# Mutating a minibinder against a DUF4276 family protein

On its target, a bacterial DUF4276 family protein, the starting minibinder covered a hydrophobic patch around a tryptophan and a proline, together with neighboring loops and charged helical surfaces. All structures and binding effects described here were computed, and none is an experimental result.

Target sequence: MKFILFVEGHTEDKALPAFLKRWLDPKLDFPVGIQTVRFDGWPDLWQSAAKKAKMYLKGSSKDKIIAVISLLDLYGPTIYPVHLTGIDERVAWGKRELENQVKEEKFFHCFAVHEVEAWLLSQPDLFPLGVRNAFPGKIVDPETVNFDEPPAKLLDRLYRQHTKHPYKKVINGRDLFSRLDPDRACEKCPQLQDLLDTMLRLARERGPVPRRQGE

Starting binder sequence: GYNFDDIDYEALNPEQKRKFDILKAALNIYGREAGISNRRAQLLMKVLMKSEVLPEDAEQAVREYVEYFLYRRAMGDEPPTEEDRRARRQ

Backbone model:
Amino acid sequence: MKFILFVEGHTEDKALPAFLKRWLDPKLDFPVGIQTVRFDGWPDLWQSAAKKAKMYLKGSSKDKIIAVISLLDLYGPTIYPVHLTGIDERVAWGKRELENQVKEEKFFHCFAVHEVEAWLLSQPDLFPLGVRNAFPGKIVDPETVNFDEPPAKLLDRLYRQHTKHPYKKVINGRDLFSRLDPDRACEKCPQLQDLLDTMLRLARERGPVPRRQGE
Amino acid sequence: GYNFDDIDYEALNPEQKRKFDILKAALNIYGREAGISNRRAQLLMKVLMKSEVLPEDAEQAVREYVEYFLYRRAMGDEPPTEEDRRARRQ
């Protein structure tokens, strides 16, 4: 049994399966796989999600698929209605809109608020000392971090200033996600907690039925 | 310029034609300067034409996408496709 995870970039493709499984695996009595499908940015994912989801959910492997989960950074898409300027409004609208376009019972859309790098900000001790000490104040709510720039742009600026190297999403992000504690990230990142709670619920509902205690 | 022949322009109503014309002009100015491939420009055109983005907001939507694309490329999270690599050599 496995999830199919639609992602917009290489960082998510390389880093997220192992990270998400570190949270999920201890909570399940059976193994669950996560197979990524990488798109070329948000327009490709948005335009192609319906056809791609149908390919997996109606294809030869459909009985092995728990669900298709689509994940976008909230930062980037330019299709939000102009009057929707708040985080919660855009998340709700984007989830409803894409799920309505895809029209599959086993398809669920989620956002990383404002990017998956927000989850890294839950643990400042992951970063080089100079970067960690340069954060603009204490980051209490990583999903509110936008200091006039998205999380990865903040990280790039601090990396350039304090390590003389840019922040590279694939290289640096993969290392940081491998060391990120998913429980600490969930405590500070409600949208991440919601994603993982959804995945856990779906795995328990649609995974193997327990032989003795199954209902 | 970019090829948008996959969209039937004559089937669009007047407001949709205005939106399409603004998007096409903006993509040919800002998208080509940024090195955005024909494939990616076509994807953005399709998505924005189906969206509730108004014609008066269409140019800004393209400029914000160009900013997003350049940002992701700079972060190493948007590696060039074969089409992108070919276009850059020329």
């Amino acid at each position: 049994m496995k999830f199919i995870l639609f992602v917009e970039g290489h960082t998510e493709d390389k880093a997220l399966p192992a990270f998400l499984k570190r949270w999920l695996d201890p909570k399940l009595d059976f193994p669950v796989g996560i197979q990524t499908v990488r798109f070329d940015g948000w327009p490709d994912l948005w335009q192609s999600a319906a056809k791609k989801a149908k390919m997996y959910l109606k294809g030869s492997s459909k009985d092995k698929i728990i669900a298709v989960i689509s994940l976008l950074d909230l930062y980037g898409p330019t299709i939000y209605p102009v009057h929707l300027t708040g985080i919660d409004e855009r998340v709700a609208w984007g989830k409803r809109e894409l799920e309505n376009q895809v029209k599959e019972e086993k398809f669920f859309h989620c956002f990383a608020v404002h990017e998956v790098e927000a989850w890294l900000l839950s643990q400042p001790d992951l970063f080089p000392l100079g970067v960690r000490n340069a954060f603009p104040g204490k980051i209490v709510d990583p999903e509110t971090v936008n200091f006039d720039e998205p999380p990865a742009k903040l990280l790039d600026r601090l990396y350039r200033q304090h390590t003389k190297h840019p922040y590279k999403k694939v290289i640096n992000g993969r290392d940081l996600f491998s060391r990120l504690d998913p429980d600490r990230a969930c405590e500070k990142c409600p949208q991440l907690q919601d994603l993982l709670d959804t995945m856990l619920r779906l795995a328990r509902e649609r995974g193997p039925v327990p032989r003795r205690q199954g209902e | 310029g970019y090829n948008f022949d996959d969209i039937d322009y004559e089937a669009l109503n007047p407001e949709q034609k205005r939106k399409f014309d603004i998007l096409k002009a903006a993509l040919n100015i800002y998208g080509r300067e940024a090195g955005i491939s024909n494939r990616r420009a076509q994807l953005l055109m399709k998505v924005l034409m189906k969206s509730e983005v108004l014609p008066e907001d269409a140019e800004q939507a393209v400029r914000e996408y160009v900013e997003y694309f350049l940002y992701r490329r700079a972060m190493g999270d948007e590696p060039p496709t074969e089409e992108d690599r070919r276009a850059r050599r020329q």

The binder's helix 2 lay across target W42, P43 and Q47. Its helix 3 and the following loop extended toward target E8, H10, E115 and K169. Each round mutated the parent, meaning the best design so far, and was judged against it.

## Round 1: V47I and D77F

Binder V47, in helix 2, rested against target W42, P43, W46 and Q47. Loop residue D77 hydrogen-bonded to target H10 and T11 and formed a salt bridge with K169. Predicted recognition of the target was far poorer than the parent's, and no reliable pose emerged. Phenylalanine cannot replace a carboxylate's polar bonds, and isoleucine may have crowded the valine site, but their effects were not separated.

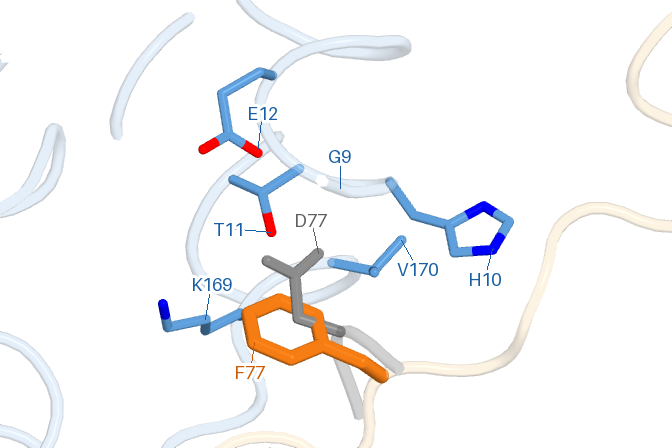
D77F overlaid on the parent's pose near target H10, T11 and K169, with the old side chain gray, the new one orange and target residues blue. Only one of the repeated predictions is pictured each time, with dashes for its possible hydrogen bonds; the text goes by what most predictions agree on, which may be fewer bonds.

## Round 2: L48K and E78W

Binder L48, in helix 2, grazed target T78 and I79, while loop residue E78 grazed target E8, D40 and G41. We would expect much weaker binding from this variant. It could not be placed confidently on the target. Charge beside a hydrophobic residue or bulk at the acidic edge could have been responsible.

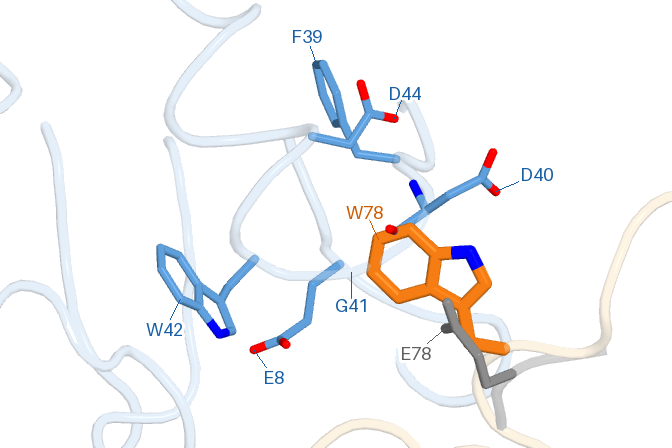
E78W overlaid on the parent's pose near target E8, D40 and G41.

## Round 3: R40Q and A74D

Binder R40, in helix 2, only brushed target D40, and A74, in helix 3, made a backbone hydrogen bond to target K168. Predicted effect on binding: probably a wash. Both contacts persisted, and the aspartate found no charged partner. Losses elsewhere, including the salt bridge from binder D77 to target K169, had little apparent cost.

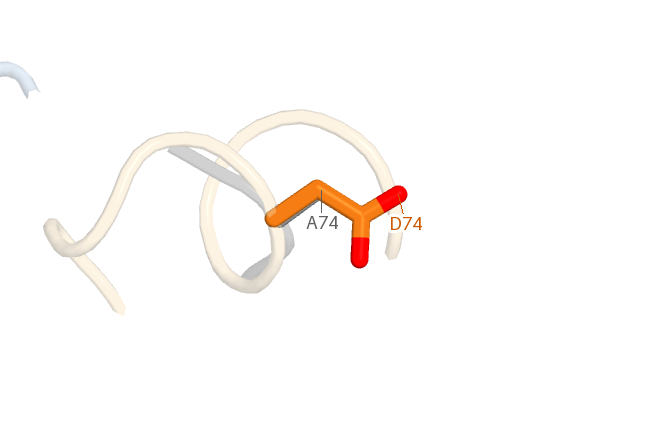
A74D, with no target residue near enough to be drawn.

## Round 4: R40H and E78D

Binder R40 and E78 both lay at the margin of target D40. The prediction: essentially no change in binding. The histidine settled against target D40, the shorter aspartate lost steady contact, and binder D77 lost its side-chain bond to target T11. These peripheral contacts seemed to matter little.

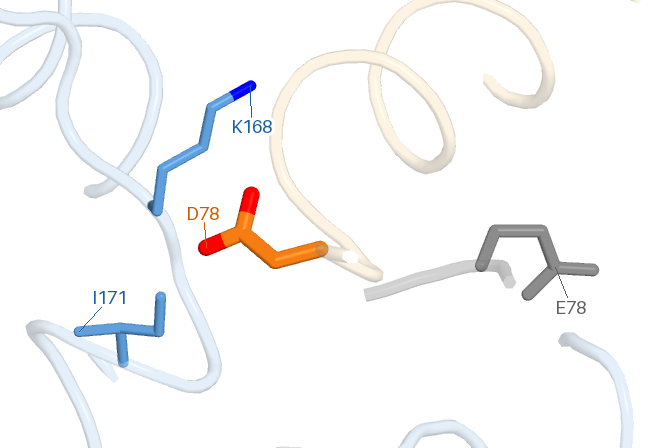
E78D, with the old binder overlaid on the new pose and target K168 and I171 drawn.

## Round 5: L48R and D77E

Binder L48 sat lightly beside target T78 and I79, and D77 linked target H10, T11 and K169. With both mutations, affinity was predicted to fall sharply. The arginine hydrogen-bonded to target T78, but binder S51 left target I79. The glutamate kept the hydrogen bonds without the salt bridge, a loss tolerated in round 3. Having appeared in both this round and round 2, a long cation at position 48 was a plausible but unisolated cause.

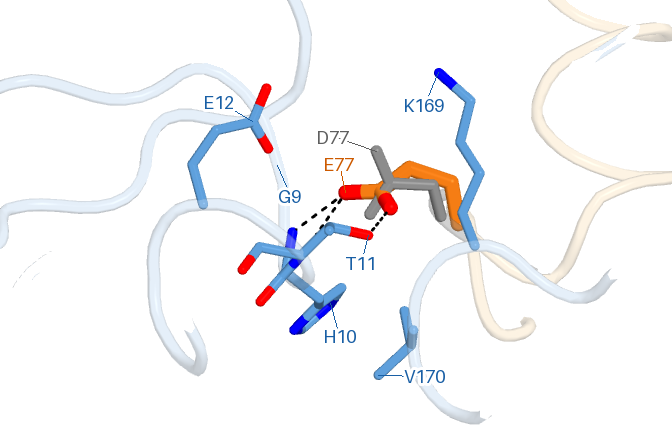
D77E beside target H10, T11, E12 and K169.

## Round 6: L44Y and P79A

Binder L44, in helix 2, lay against target W42 and P43, and loop residue P79 against target H10. In the model, the complex was stabilized, and this variant became the parent. The tyrosine retained contact with target W42 and hydrogen-bonded to T78, while the alanine barely reached H10. Binder R40 gained a salt bridge to target D40, and binder L48 closed onto target I79. Tyrosine suits a hydrophobic patch with a polar rim, but removing the proline may also have let the loop settle.

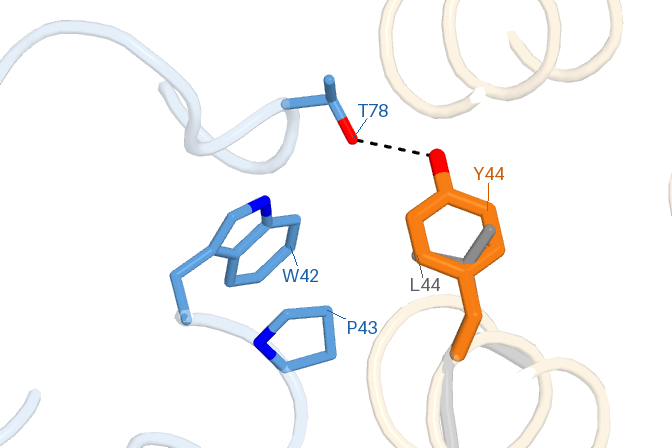
L44Y beside target W42, P43 and T78.

## Round 7: Y44L and E78I

Binder Y44 bridged target W42 and T78, while E78 sat near the like-charged target D40. Predicted recognition was about equal to the parent's, which was retained. The leucine again contacted target W42 and P43, and the isoleucine only skimmed H10 and D40. Either the tyrosine contributed little, or relief of charge repulsion offset its loss.

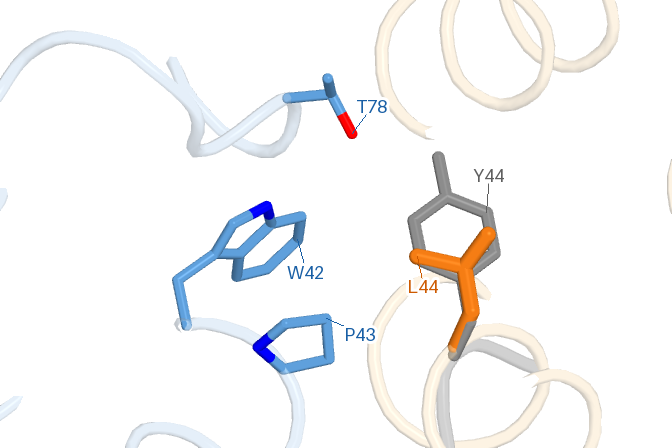
Y44L beside target W42, P43 and T78.

## Round 8: E64G and A74E

In helix 3, binder E64 grazed target T78, and A74 bonded to target K168 through its backbone. We would expect stronger binding from this variant, which became the parent. The glutamate kept that bond and formed a salt bridge with target K153, despite the nearby D156. Its extra length probably gave it a reach that aspartate lacked in round 3. The glycine made only slight contact, but its contribution could not be excluded.

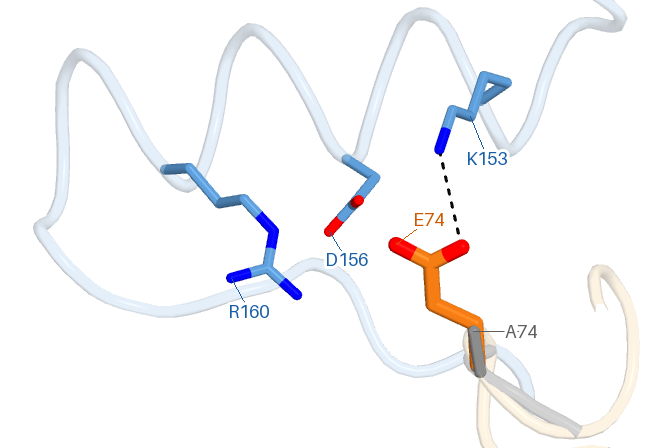
A74E beside target K153, D156 and R160.

## Round 9: Y44W and A79R

Binder Y44 contacted target W42, P43 and T78, whereas A79 hardly touched target H10 and D40. Predicted effect on binding: a probable severe impairment. The tryptophan held only target P43, and the arginine merely brushed H10. Binder L48 left target I79, and binder Y68 lost its bond to the target W42 backbone. The larger ring may have disturbed the patch, although the arginine was not tested alone.

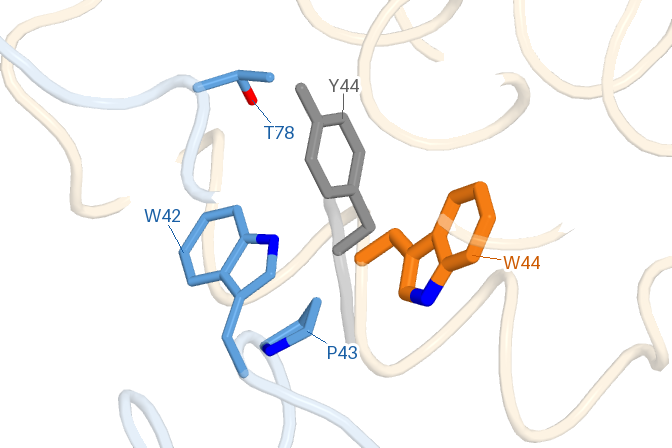
Y44W beside target W42, P43 and T78.

## Round 10: L43F and Y65H

Binder L43, in helix 2, lay against target D44 and Q47, and Y65, in helix 3, against target P43. The prediction: a much worse binder, with no dependable pose. Phenylalanine may have been too bulky, or histidine too small and polar to cover the proline.

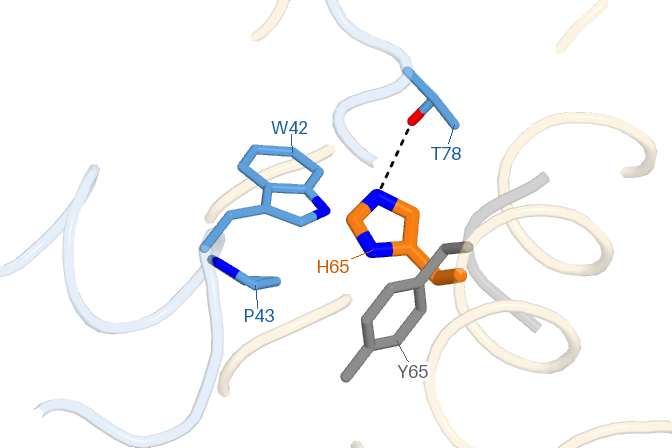
Y65H with target W42, P43 and T78.

## Round 11: Y44F and F69Y

Binder Y44 offered its ring to target W42 and P43 and its hydroxyl to T78. F69, in helix 3, had no lasting target contact. With both mutations, affinity was predicted to hold steady, and the parent was kept. The phenylalanine stayed on target W42, position 69 remained uninvolved, and binder R39 gained a salt bridge to target D44. The hydroxyl at position 44 therefore appeared dispensable.

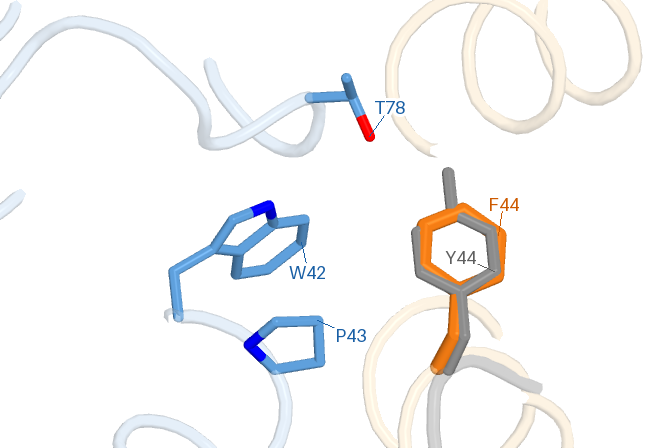
Y44F beside target W42, P43 and T78.

## Round 12: D57Q and Y71R

In helix 3, binder D57 grazed target V82. Y71 contacted target Y75, E115, P150, K153 and K169, hydrogen-bonding to E115. The modeled complex was essentially unaffected. The glutamine rested on target V82, and the arginine kept Y75 while pairing with E115. That salt bridge may have compensated for the lost aromatic packing.

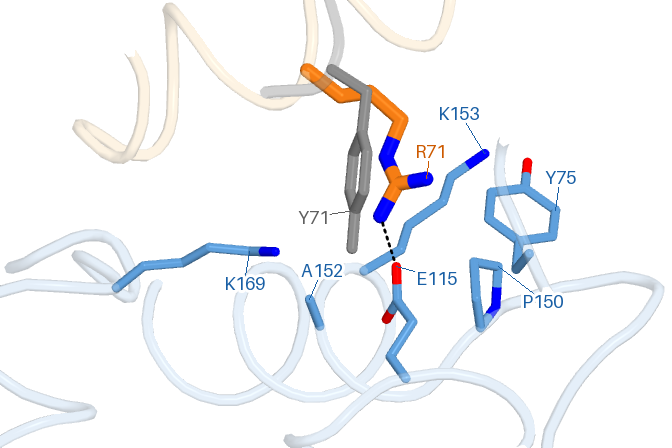
Y71R among target Y75, E115, P150 and K153.

## Round 13: K46N and Y65I

Binder K46, in helix 2, lay along target Q47, and Y65 covered target P43. Predicted recognition was poorer than the parent's. The shorter asparagine barely reached target Q47, and the isoleucine contacted W42 instead of P43. Binder Y44 lost target W42 and T78, and binder L48 lost target I79, suggesting that the hydrophobic cluster had been rearranged.

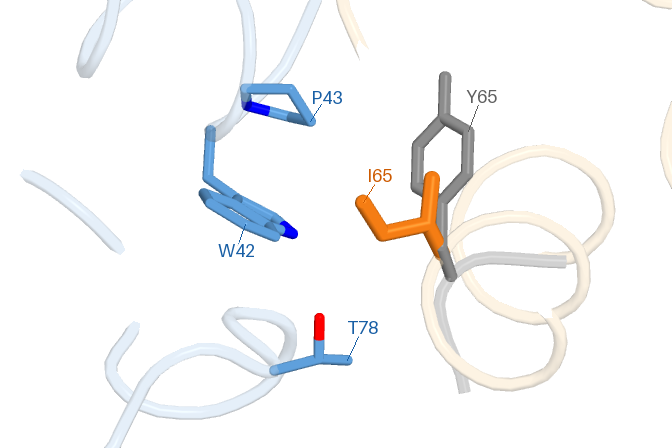
Y65I beside target W42, P43 and T78.

## Round 14: D57E and A61Q

In helix 3, binder D57 and A61 lightly touched target V82 and T78, respectively. We would expect weaker binding from this variant. Both longer side chains packed against those partners, but binder S51 and V53 came away from target I79. Because glutamine at position 57 had reached V82 without evident cost, crowding at position 61 seemed the likelier cause.

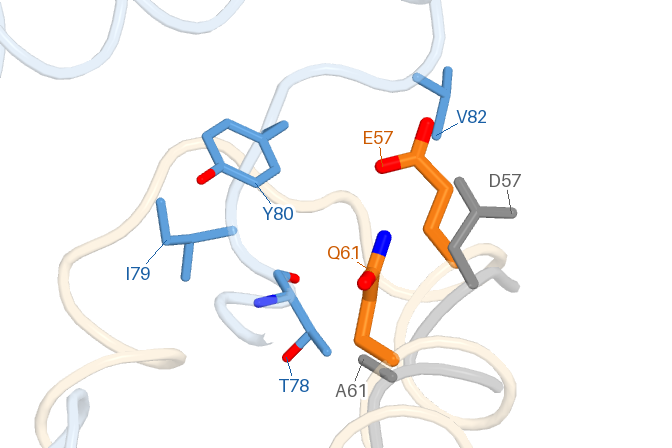
A61Q and D57E beside target T78, I79, Y80 and V82.

## Round 15: K46N and Y68E

Binder K46 contacted target Q47. Y68, in helix 3, lay against target W42 and G76 and hydrogen-bonded to E8 and the W42 backbone. Predicted effect on binding: a probable large impairment. No trustworthy pose was obtained. K46N had accompanied a milder loss in round 13, pointing to Y68E, which removed a ring and would place negative charge near target E8.

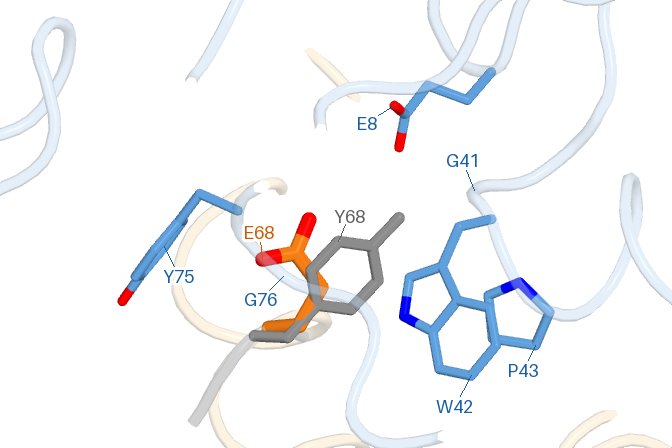
Y68E with target E8, W42, Y75 and G76.

## Round 16: Y68W and Y71F

Besides packing with their rings, binder Y68 hydrogen-bonded to target E8 and W42, and Y71 to target E115. The prediction: no appreciable change in binding. Those hydrogen bonds disappeared, but the tryptophan spread over target G41, W42, P43, Y75 and G76, and the phenylalanine contacted A152 and K153. Broader packing apparently made up for the polar bonds.

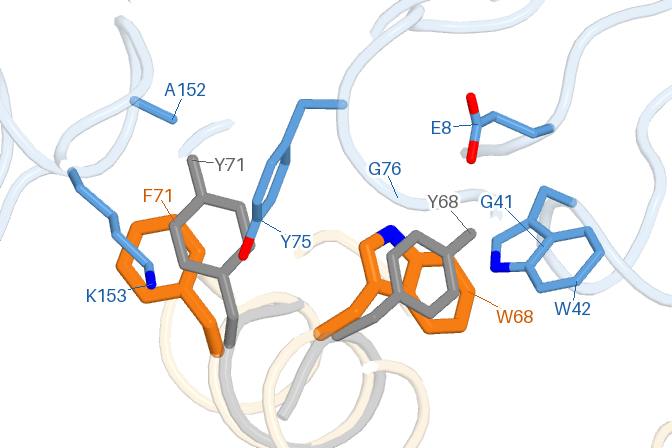
Y68W and Y71F among target E8, W42, Y75, A152 and K153.

## Round 17: K50Y and G64T

Binder K50, in helix 2, grazed target Q47, and G64 grazed target T78. With both mutations, affinity was predicted to fall. The tyrosine remained peripheral, the threonine packed against target T78, and binder R72 moved near the like-charged target K169. The contacts offered no clear explanation.

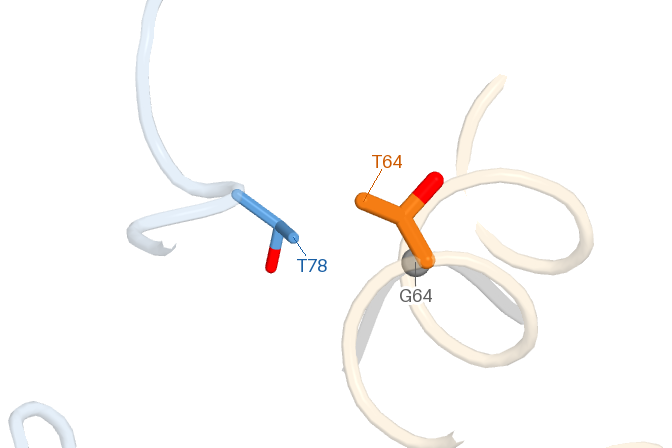
G64T beside target T78.

## Round 18: S51R and E78A

In the binder's loops, S51 rested on target I79, and E78 lay near target D40. The modeled complex was strongly destabilized. The alanine made no steady contact. The arginine contacted target I79 and hydrogen-bonded to T78, while binder Y44 lost target W42 and T78 and binder L48 lost I79. Since other replacements at position 78 had been tolerated, the arginine probably displaced these neighbors.

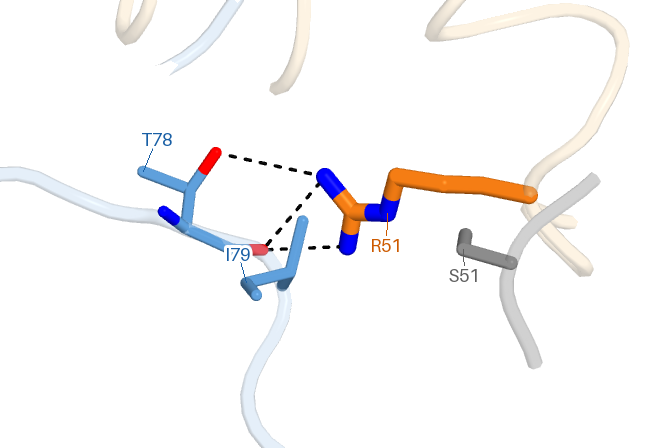
S51R beside target T78 and I79.

## The final design

The best design came from round 8 and carried L44Y, E64G, A74E and P79A. It was predicted to bind far better than the starting design, with a confidently modeled interface.

Final binder sequence: GYNFDDIDYEALNPEQKRKFDILKAALNIYGREAGISNRRAQLYMKVLMKSEVLPEDAEQAVRGYVEYFLYRREMGDEAPTEEDRRARRQ

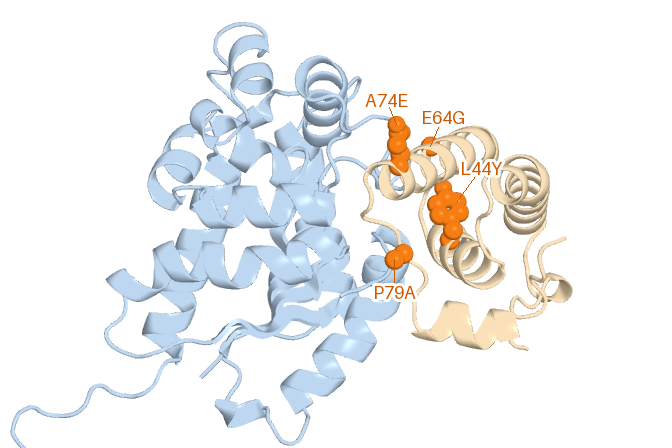
The final complex, with the target pale blue, the binder pale orange and side chains differing from the start shown as orange spheres.

## What the target wants from a binder

The predictions favored hydrophobic coverage of target W42 and P43 by binder positions 44, 47, 65 and 68. Tyrosine, phenylalanine or leucine served at 44, and tyrosine or tryptophan at 68. Binder L43, K46, V47 and Y65 were best retained, as were L48, S51 and V53 against target I79.

On the charged side, the models favored glutamate at binder position 74 to reach target K153, and accepted an aromatic residue or arginine at 71. The final design also kept salt bridges from binder R39 and R40 to target D40 and from binder R72 to target E8. Binder M75 and D77 held target K169, with D77 also bonding to H10 and T11.

The predictions disfavored variants with tryptophan at binder position 44, an acid at 68, or long cations at 48 and 51. Larger side chains facing target T78 repeatedly gained contacts in designs that fared worse overall. Because mutations came in pairs, these preferences remain inferences.